# Edits to a nanobody against a Thorsellia YPEB domain protein

The target was the peptidase propeptide and YPEB domain-containing protein from Thorsellia.

Target sequence: MKTQFFPMLLVASLSILLPNTEVFAKKSEQEMVRDAVRRGEILPLKQILELVNAEFDGDIIEIELDEDDDEWVYEIKVLTPQNRILEIEIDARKGRILDVDHK

Starting nanobody, numbered sequentially rather than by an antibody scheme: QVQLQESGGGLVQAGGSLRLSCAASGRTDNLKSRGWFRQAPGTEREFVAAIILNFDYPYYADSVKGRFTISIDKAKNTVYLQMNSLKPEDTAVYYCAAYEHDPSGEENFYWGQGTQVTVSS

All structures and binding effects described here were computed, and none was measured in an experiment.

Mutant 1. With Ile52 to Pro in CDR2 and Tyr99 to Phe in CDR3, predicted affinity fell far below that of the starting design, which remained the baseline. Ile52 had packed against target Ile60, Ile61 and Ile63, and Tyr99 against target Ile61 and Glu62. The mutant could not be placed reliably on the target. Proline may have distorted the CDR2 backbone, but this pair did not separate the two edits.

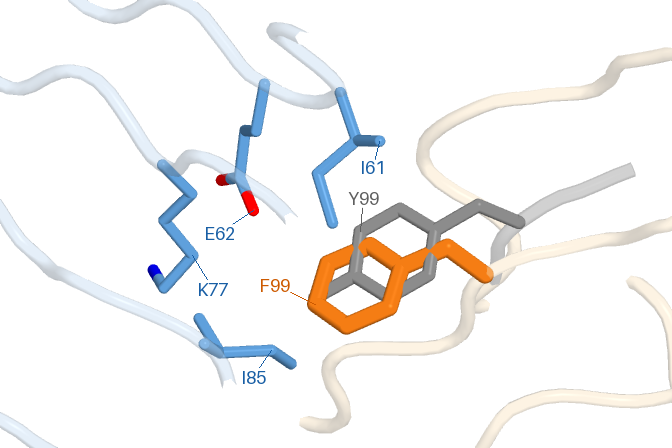
Tyr99 to Phe, with the old side chain in gray, the new one in orange, and target Ile61, Glu62, Lys77 and Ile85 in blue. These views use one predicted model apiece and draw its polar contacts as dashes; a bond that most other predictions lack is treated as absent in the text.

Mutant 2. Lys32 to Arg in CDR1 was predicted to leave affinity about level with the baseline. Lysine had rested against target Glu62 and formed a salt bridge with target Glu64, whereas arginine directed both its packing and its salt bridge to Glu62. Exchanging one acidic partner for another appeared to be an even trade, and the edit was not kept.

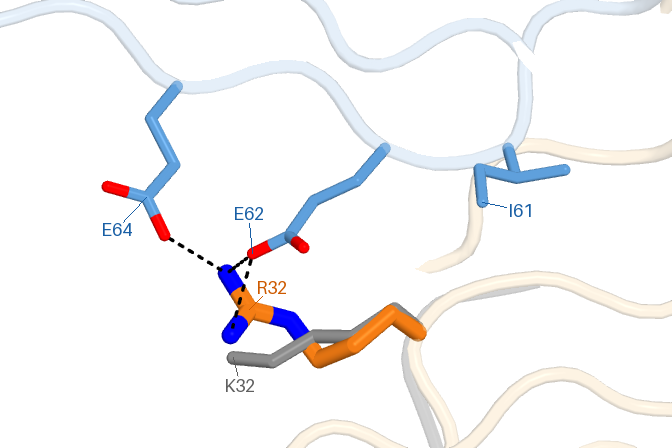
Lys32 to Arg beside target Ile61, Glu62 and Glu64.

Mutant 3. By the model's reckoning, Glu107 to Asp in CDR3 gave about as good a binder as the baseline. The shorter acid kept the salt bridge to target Lys77, added one to target Lys103 and touched target Ile85. However, binder His101 lost its hydrogen bond and packing with target Glu62. These gains and losses may have cancelled, and Glu107 was retained.

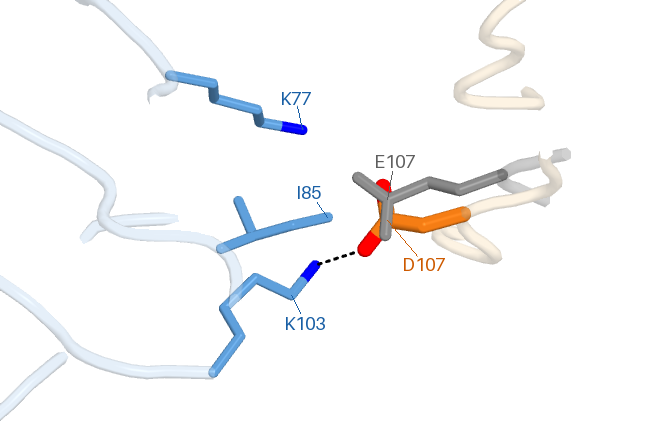
Glu107 to Asp with target Lys77, Ile85 and Lys103.

Mutant 4. For Lys32 to Gly, the computed verdict was an impaired binder. Glycine only grazed target Ile61 and Glu62 and could not form the salt bridge to target Glu64, while binder Ser33 stopped packing against Ile61. New contacts of binder Phe37 with target Leu79 and binder Tyr99 with target Lys77 apparently did not make up for the missing side chain or a more flexible loop. The edit was dropped.

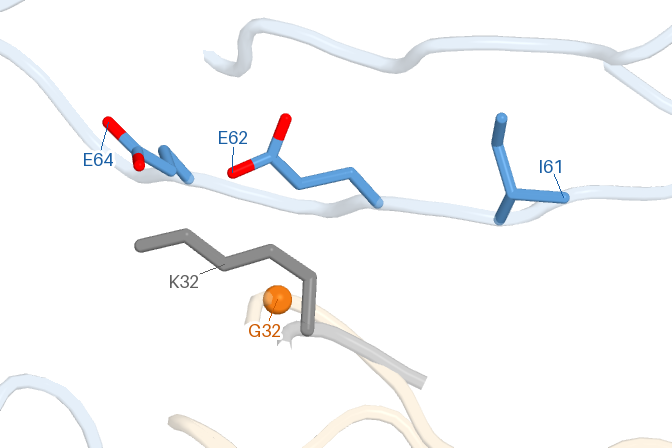
Lys32 to Gly near target Ile61, Glu62 and Glu64.

Mutant 5. With Ser33 to Val in CDR1 and His101 to Trp in CDR3, modelled affinity fell sharply. Ser33 had hydrogen-bonded to the backbone of target Ile61, and His101 to target Glu62 and Lys77. No dependable bound structure emerged. Valine lacks serine's hydroxyl and tryptophan is much larger than histidine, so either could have disrupted these polar contacts. Neither was kept.

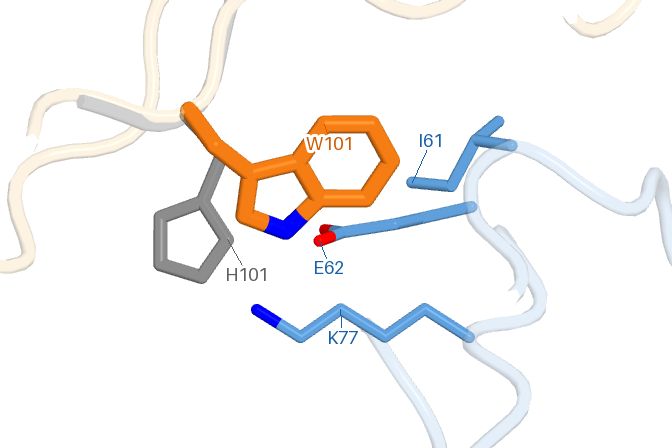
His101 to Trp, overlaid on the baseline pose, with target Ile61, Glu62 and Lys77.

Mutant 6. Asp56 to Glu in CDR2 together with Tyr99 to Phe was predicted to enhance affinity, and this mutant became the baseline. Either acid at binder position 56 only brushed target Gln30. Phe99 kept the contacts with target Ile61 and Glu62 and also reached target Lys77 and Ile85. Removing the hydroxyl may have let the ring settle against their nonpolar portions, although neither edit was tested alone. The result also suggested that proline had been the problem in mutant 1.

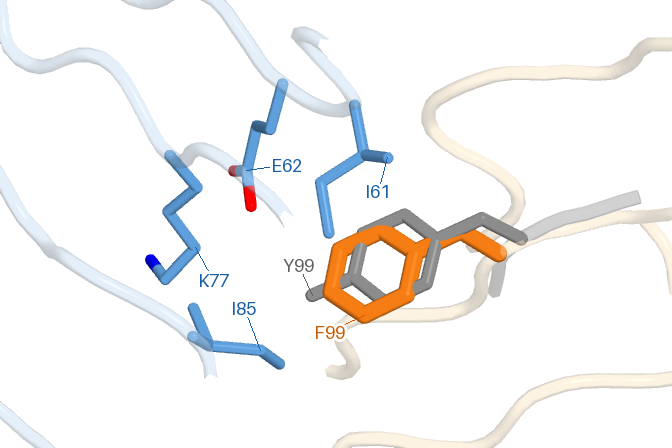
Tyr99 to Phe among target Ile61, Glu62, Lys77 and Ile85.

Mutant 7. In the model, Ser33 to Ile combined with Tyr57 to Leu in CDR2 made a far weaker binder than the baseline. Ser33 had bonded to the backbone of target Ile61, and Tyr57 had lain against Leu45 and Leu49 on a target helix. The mutant's position on the target was uncertain. Loss of the small hydrogen-bonding residue, the broad aromatic ring or both could have been responsible, and the pair was discarded.

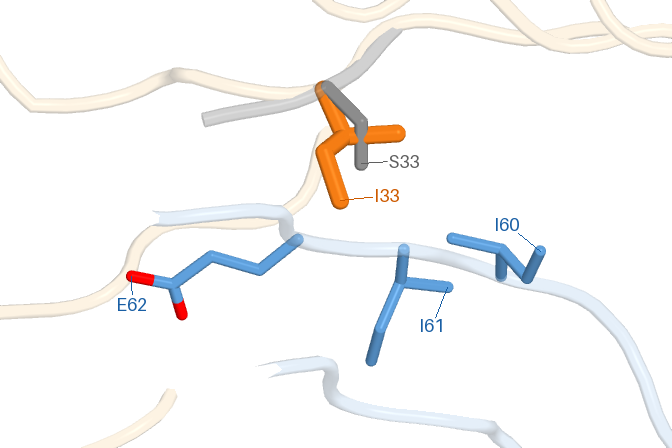
Ser33 to Ile, superimposed on the baseline pose, with target Ile60, Ile61 and Glu62.

Mutant 8. Leu31 to Ile in CDR1 with Glu107 to Asp was judged by the model to impair binding. Neither residue at binder position 31 made a stable target contact. In this baseline, Glu107 formed salt bridges with target Lys77 and Lys103; Asp107 kept only the first and touched target Ile85. Binder Lys32 also lost its bridge to target Glu64, and binder His101 again let go of target Glu62. The thinner polar network may explain the decline, which could not be assigned to one edit. The baseline stood.

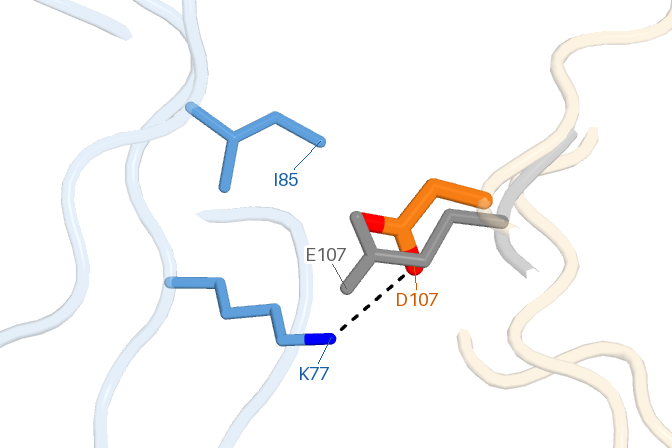
Glu107 to Asp with target Lys77 and Ile85, the baseline binder overlaid on the mutant's pose.

Mutant 9. With His101 to Asp and Glu107 to Gly, expected affinity fell. His101 had hydrogen-bonded to target Glu62 and Lys77. Aspartate formed a salt bridge with that lysine but also put a negative charge close to the glutamate. Gly107 gave up the bridges to target Lys77 and Lys103. Both repulsion and lost charge pairing were plausible costs, and neither edit was carried forward.

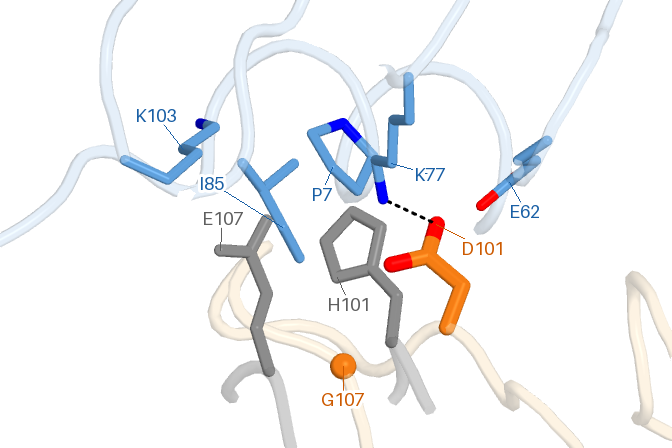
His101 to Asp and Glu107 to Gly near target Glu62, Lys77, Ile85 and Lys103.

Mutant 10. Tyr59 to Lys in CDR2 was predicted to reduce affinity relative to the baseline. Tyrosine had hydrogen-bonded to target Asn53 and packed against it and target Ile60. Lysine instead bonded to the backbone of target Gly58 and formed a salt bridge with target Asp59, while binder Tyr57 lost contact with target Leu45. The new polar contacts seemed a poor substitute for aromatic packing, and Tyr59 stayed.

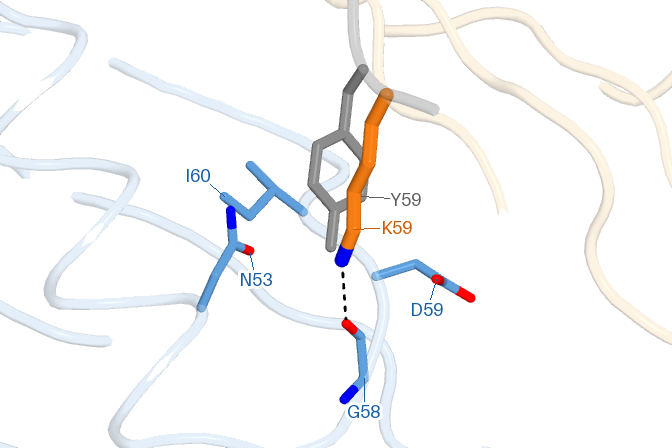
Tyr59 to Lys with target Asn53, Gly58, Asp59 and Ile60.

Mutant 11. By the model's estimate, Ile52 to Tyr with Phe55 to Leu, both in CDR2, produced a stronger binder, which became the baseline. Tyr52 preserved the packing against target Ile60, Ile61 and Ile63 and added a hydrogen bond to the Ile60 backbone. Leu55 still met target Glu29 and Ile63 but lacked phenylalanine's packing against target Gln30, Val33 and Leu45. Elsewhere, binder Tyr59 reached target Leu49, binder Glu107 reached target Ile85, and framework Phe37 replaced Phe47 against target Asp59. Binder Lys32 lost its salt bridge and Ser33 its packing. The new backbone bond may have helped outweigh the losses, though the two edits were not tested separately.

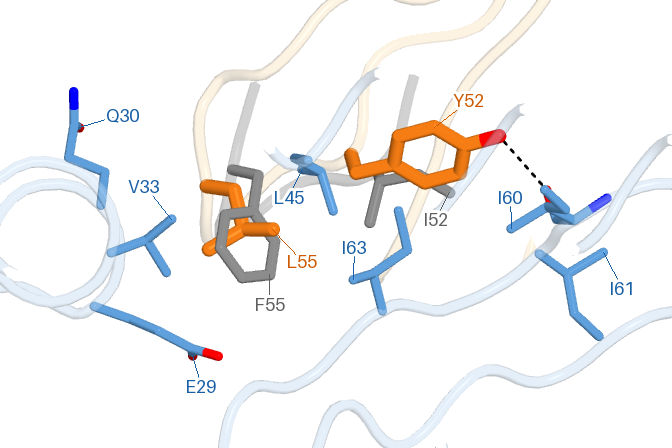
Ile52 to Tyr and Phe55 to Leu with target Glu29, Gln30, Val33, Leu45, Ile60, Ile61 and Ile63.

Mutant 12. For Ser33 to Lys with Phe99 to Ile, the prediction was a severely impaired binder. No credible complex was obtained to show what became of Ser33's bond to the target Ile61 backbone or Phe99's packing against target Ile61 and Glu62. Lysine may have been too long for serine's place, and branched isoleucine may have fitted less well than a flat ring. Both edits were dropped.

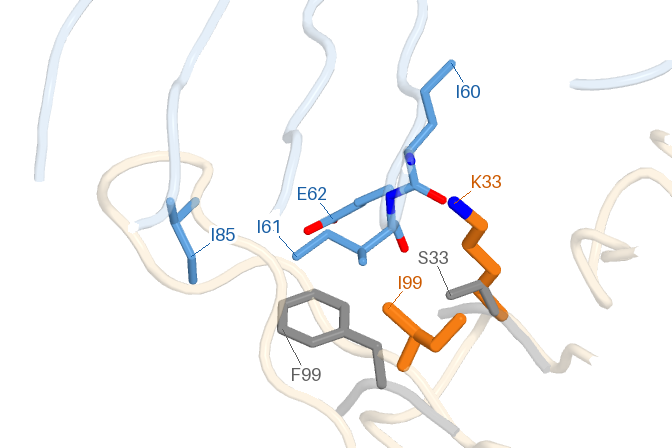
Ser33 to Lys and Phe99 to Ile, placed on the baseline pose, with target Ile60, Ile61, Glu62 and Ile85.

Mutant 13. With Tyr59 to Trp, predicted affinity rose, and the edit joined the baseline. Tyrosine had contacted target Leu49 and Asn53, with a hydrogen bond to the latter, whereas tryptophan packed only against Leu49. The contacts alone did not explain the gain, although the larger ring may have covered that hydrophobic side chain more fully.

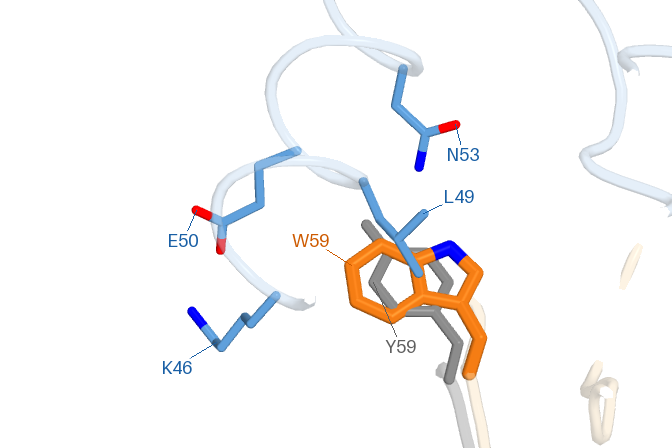
Tyr59 to Trp beside target Lys46, Leu49, Glu50 and Asn53.

Mutant 14. Leu55 to Ala with Tyr57 to Val was predicted to reduce affinity greatly compared with the baseline. Leu55 had packed against target Glu29 and Ile63, its backbone bonding to target Gln30. Tyr57 had covered target Leu45 and Leu49 and bonded to the backbone of target Lys46. The mutant had no well-defined binding mode, possibly because shrinking both side chains removed too much of the CDR2 contact surface. It was set aside.

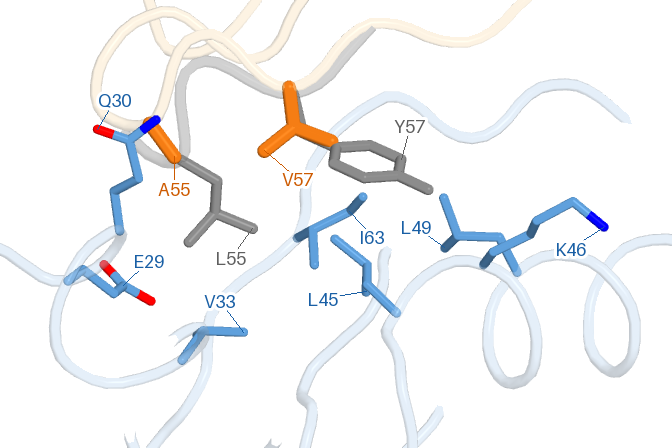
Leu55 to Ala and Tyr57 to Val, overlaid on the baseline pose, with target Glu29, Gln30, Leu45, Lys46, Leu49 and Ile63.

Mutant 15. As modelled, Tyr57 to His with Phe99 to Tyr bound far more weakly than the baseline. His57 retained target Leu45 but lost target Leu49 and the Lys46 backbone bond, and Tyr99 lost target Lys77. Binder His101 no longer packed against target Glu62, nor binder Glu107 and Phe109 against target Ile85, although Trp59 gained target Glu50 and Asn53. The smaller ring at 57 and the restored hydroxyl at 99 may each have loosened the fit. Neither was kept.

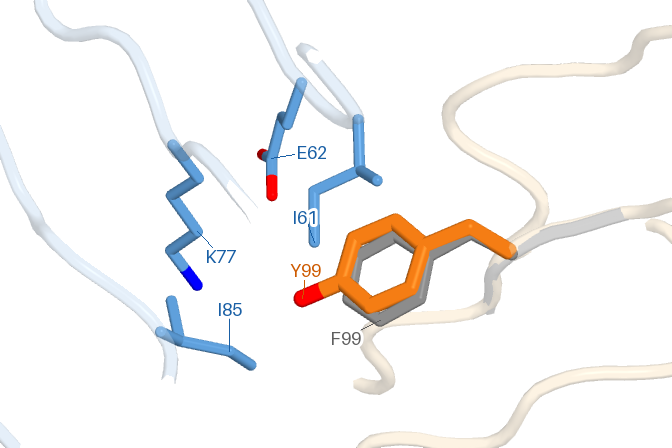
Phe99 to Tyr with target Ile61, Glu62, Lys77 and Ile85, the baseline binder superimposed on the mutant's pose.

Mutant 16. For Tyr52 to Trp with Tyr57 to Arg, the computed verdict was a much poorer binder. Trp52 kept the bond to the target Ile60 backbone and the packing against target Ile60 and Ile63, but exchanged target Ile61 for Leu49. Arg57 touched only target Leu45. Binder Phe47 regained target Asp59, while His101 lost its packing against target Glu62. Arginine gave up the same contacts as histidine had, which pointed to position 57 without clearing Trp52. The baseline was unchanged.

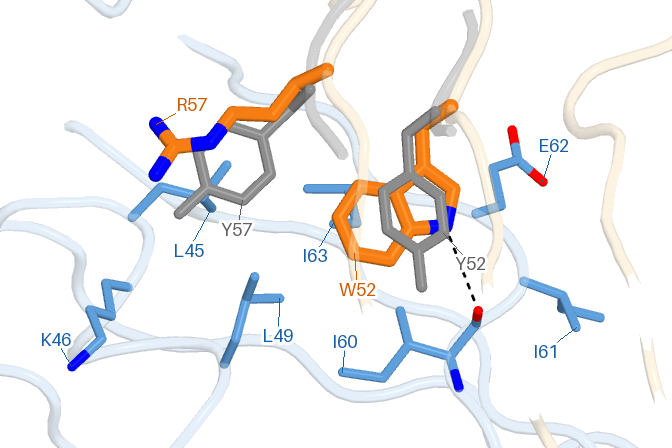
Tyr52 to Trp and Tyr57 to Arg with target Leu45, Lys46, Leu49, Ile60, Ile61 and Ile63.

Mutant 17. With Ser33 to Val alone, predicted affinity fell steeply, and the edit was not kept. The model found no reliable bound arrangement. Valine's side chain could not reproduce serine's hydrogen bond to the target Ile61 backbone, and its branching may also have crowded that strand. Replacing Ser33 could therefore have accounted for much of the decline in mutants 5, 7 and 12.

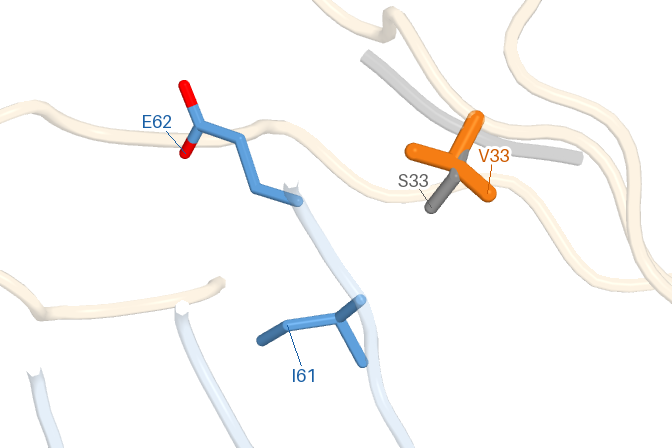
Ser33 to Val, placed on the baseline pose, with target Ile61 and Glu62.

The best design overall was mutant 13, which was predicted to bind far better than the starting nanobody and had a confidently modelled interface. It carried Ile52 to Tyr, Phe55 to Leu, Asp56 to Glu, Tyr59 to Trp and Tyr99 to Phe.

Final sequence: QVQLQESGGGLVQAGGSLRLSCAASGRTDNLKSRGWFRQAPGTEREFVAAIYLNLEYPWYADSVKGRFTISIDKAKNTVYLQMNSLKPEDTAVYYCAAFEHDPSGEENFYWGQGTQVTVSS

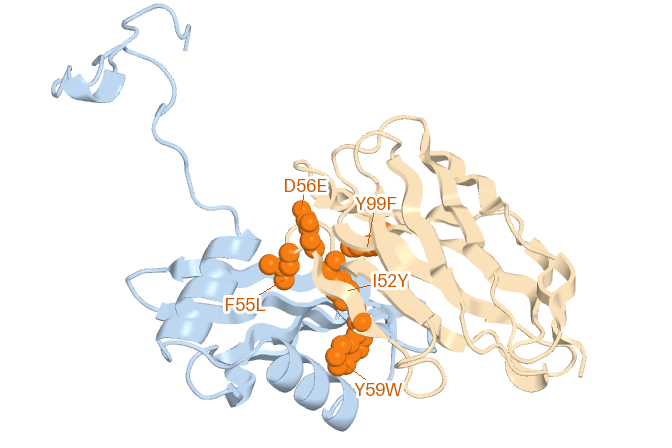
The final complex, with the target in pale blue, the binder in pale orange and the side chains that differ from the start as orange spheres.

The predictions favored a binder that hydrogen-bonded to the backbone of the target strand from Ile60 to Ile63 while covering its isoleucines. Binder Ser33, Tyr52 and Asn54 supplied those bonds, although Asn54 was never varied, and leucine sufficed at binder position 55 alongside Tyr52. Against the target helix bearing Leu45 and Leu49, large aromatic residues were preferred: tyrosine at binder position 57 and tryptophan at 59.

In CDR3, the favored design placed the nonpolar rings of Phe99 and Phe109 against target Ile61, polar His101 at target Glu62, and acidic Glu107 at target Lys77. At binder position 32, lysine and arginine did about equally well.

The clearest edits to avoid were valine at binder position 33, glycine at 32 and lysine at 59, each of which lowered predicted affinity on its own. Paired edits also argued, less directly, against other bulky replacements for Ser33, any tested replacement for Tyr57, proline at 52, and an acid at 101 combined with loss of the acid at 107.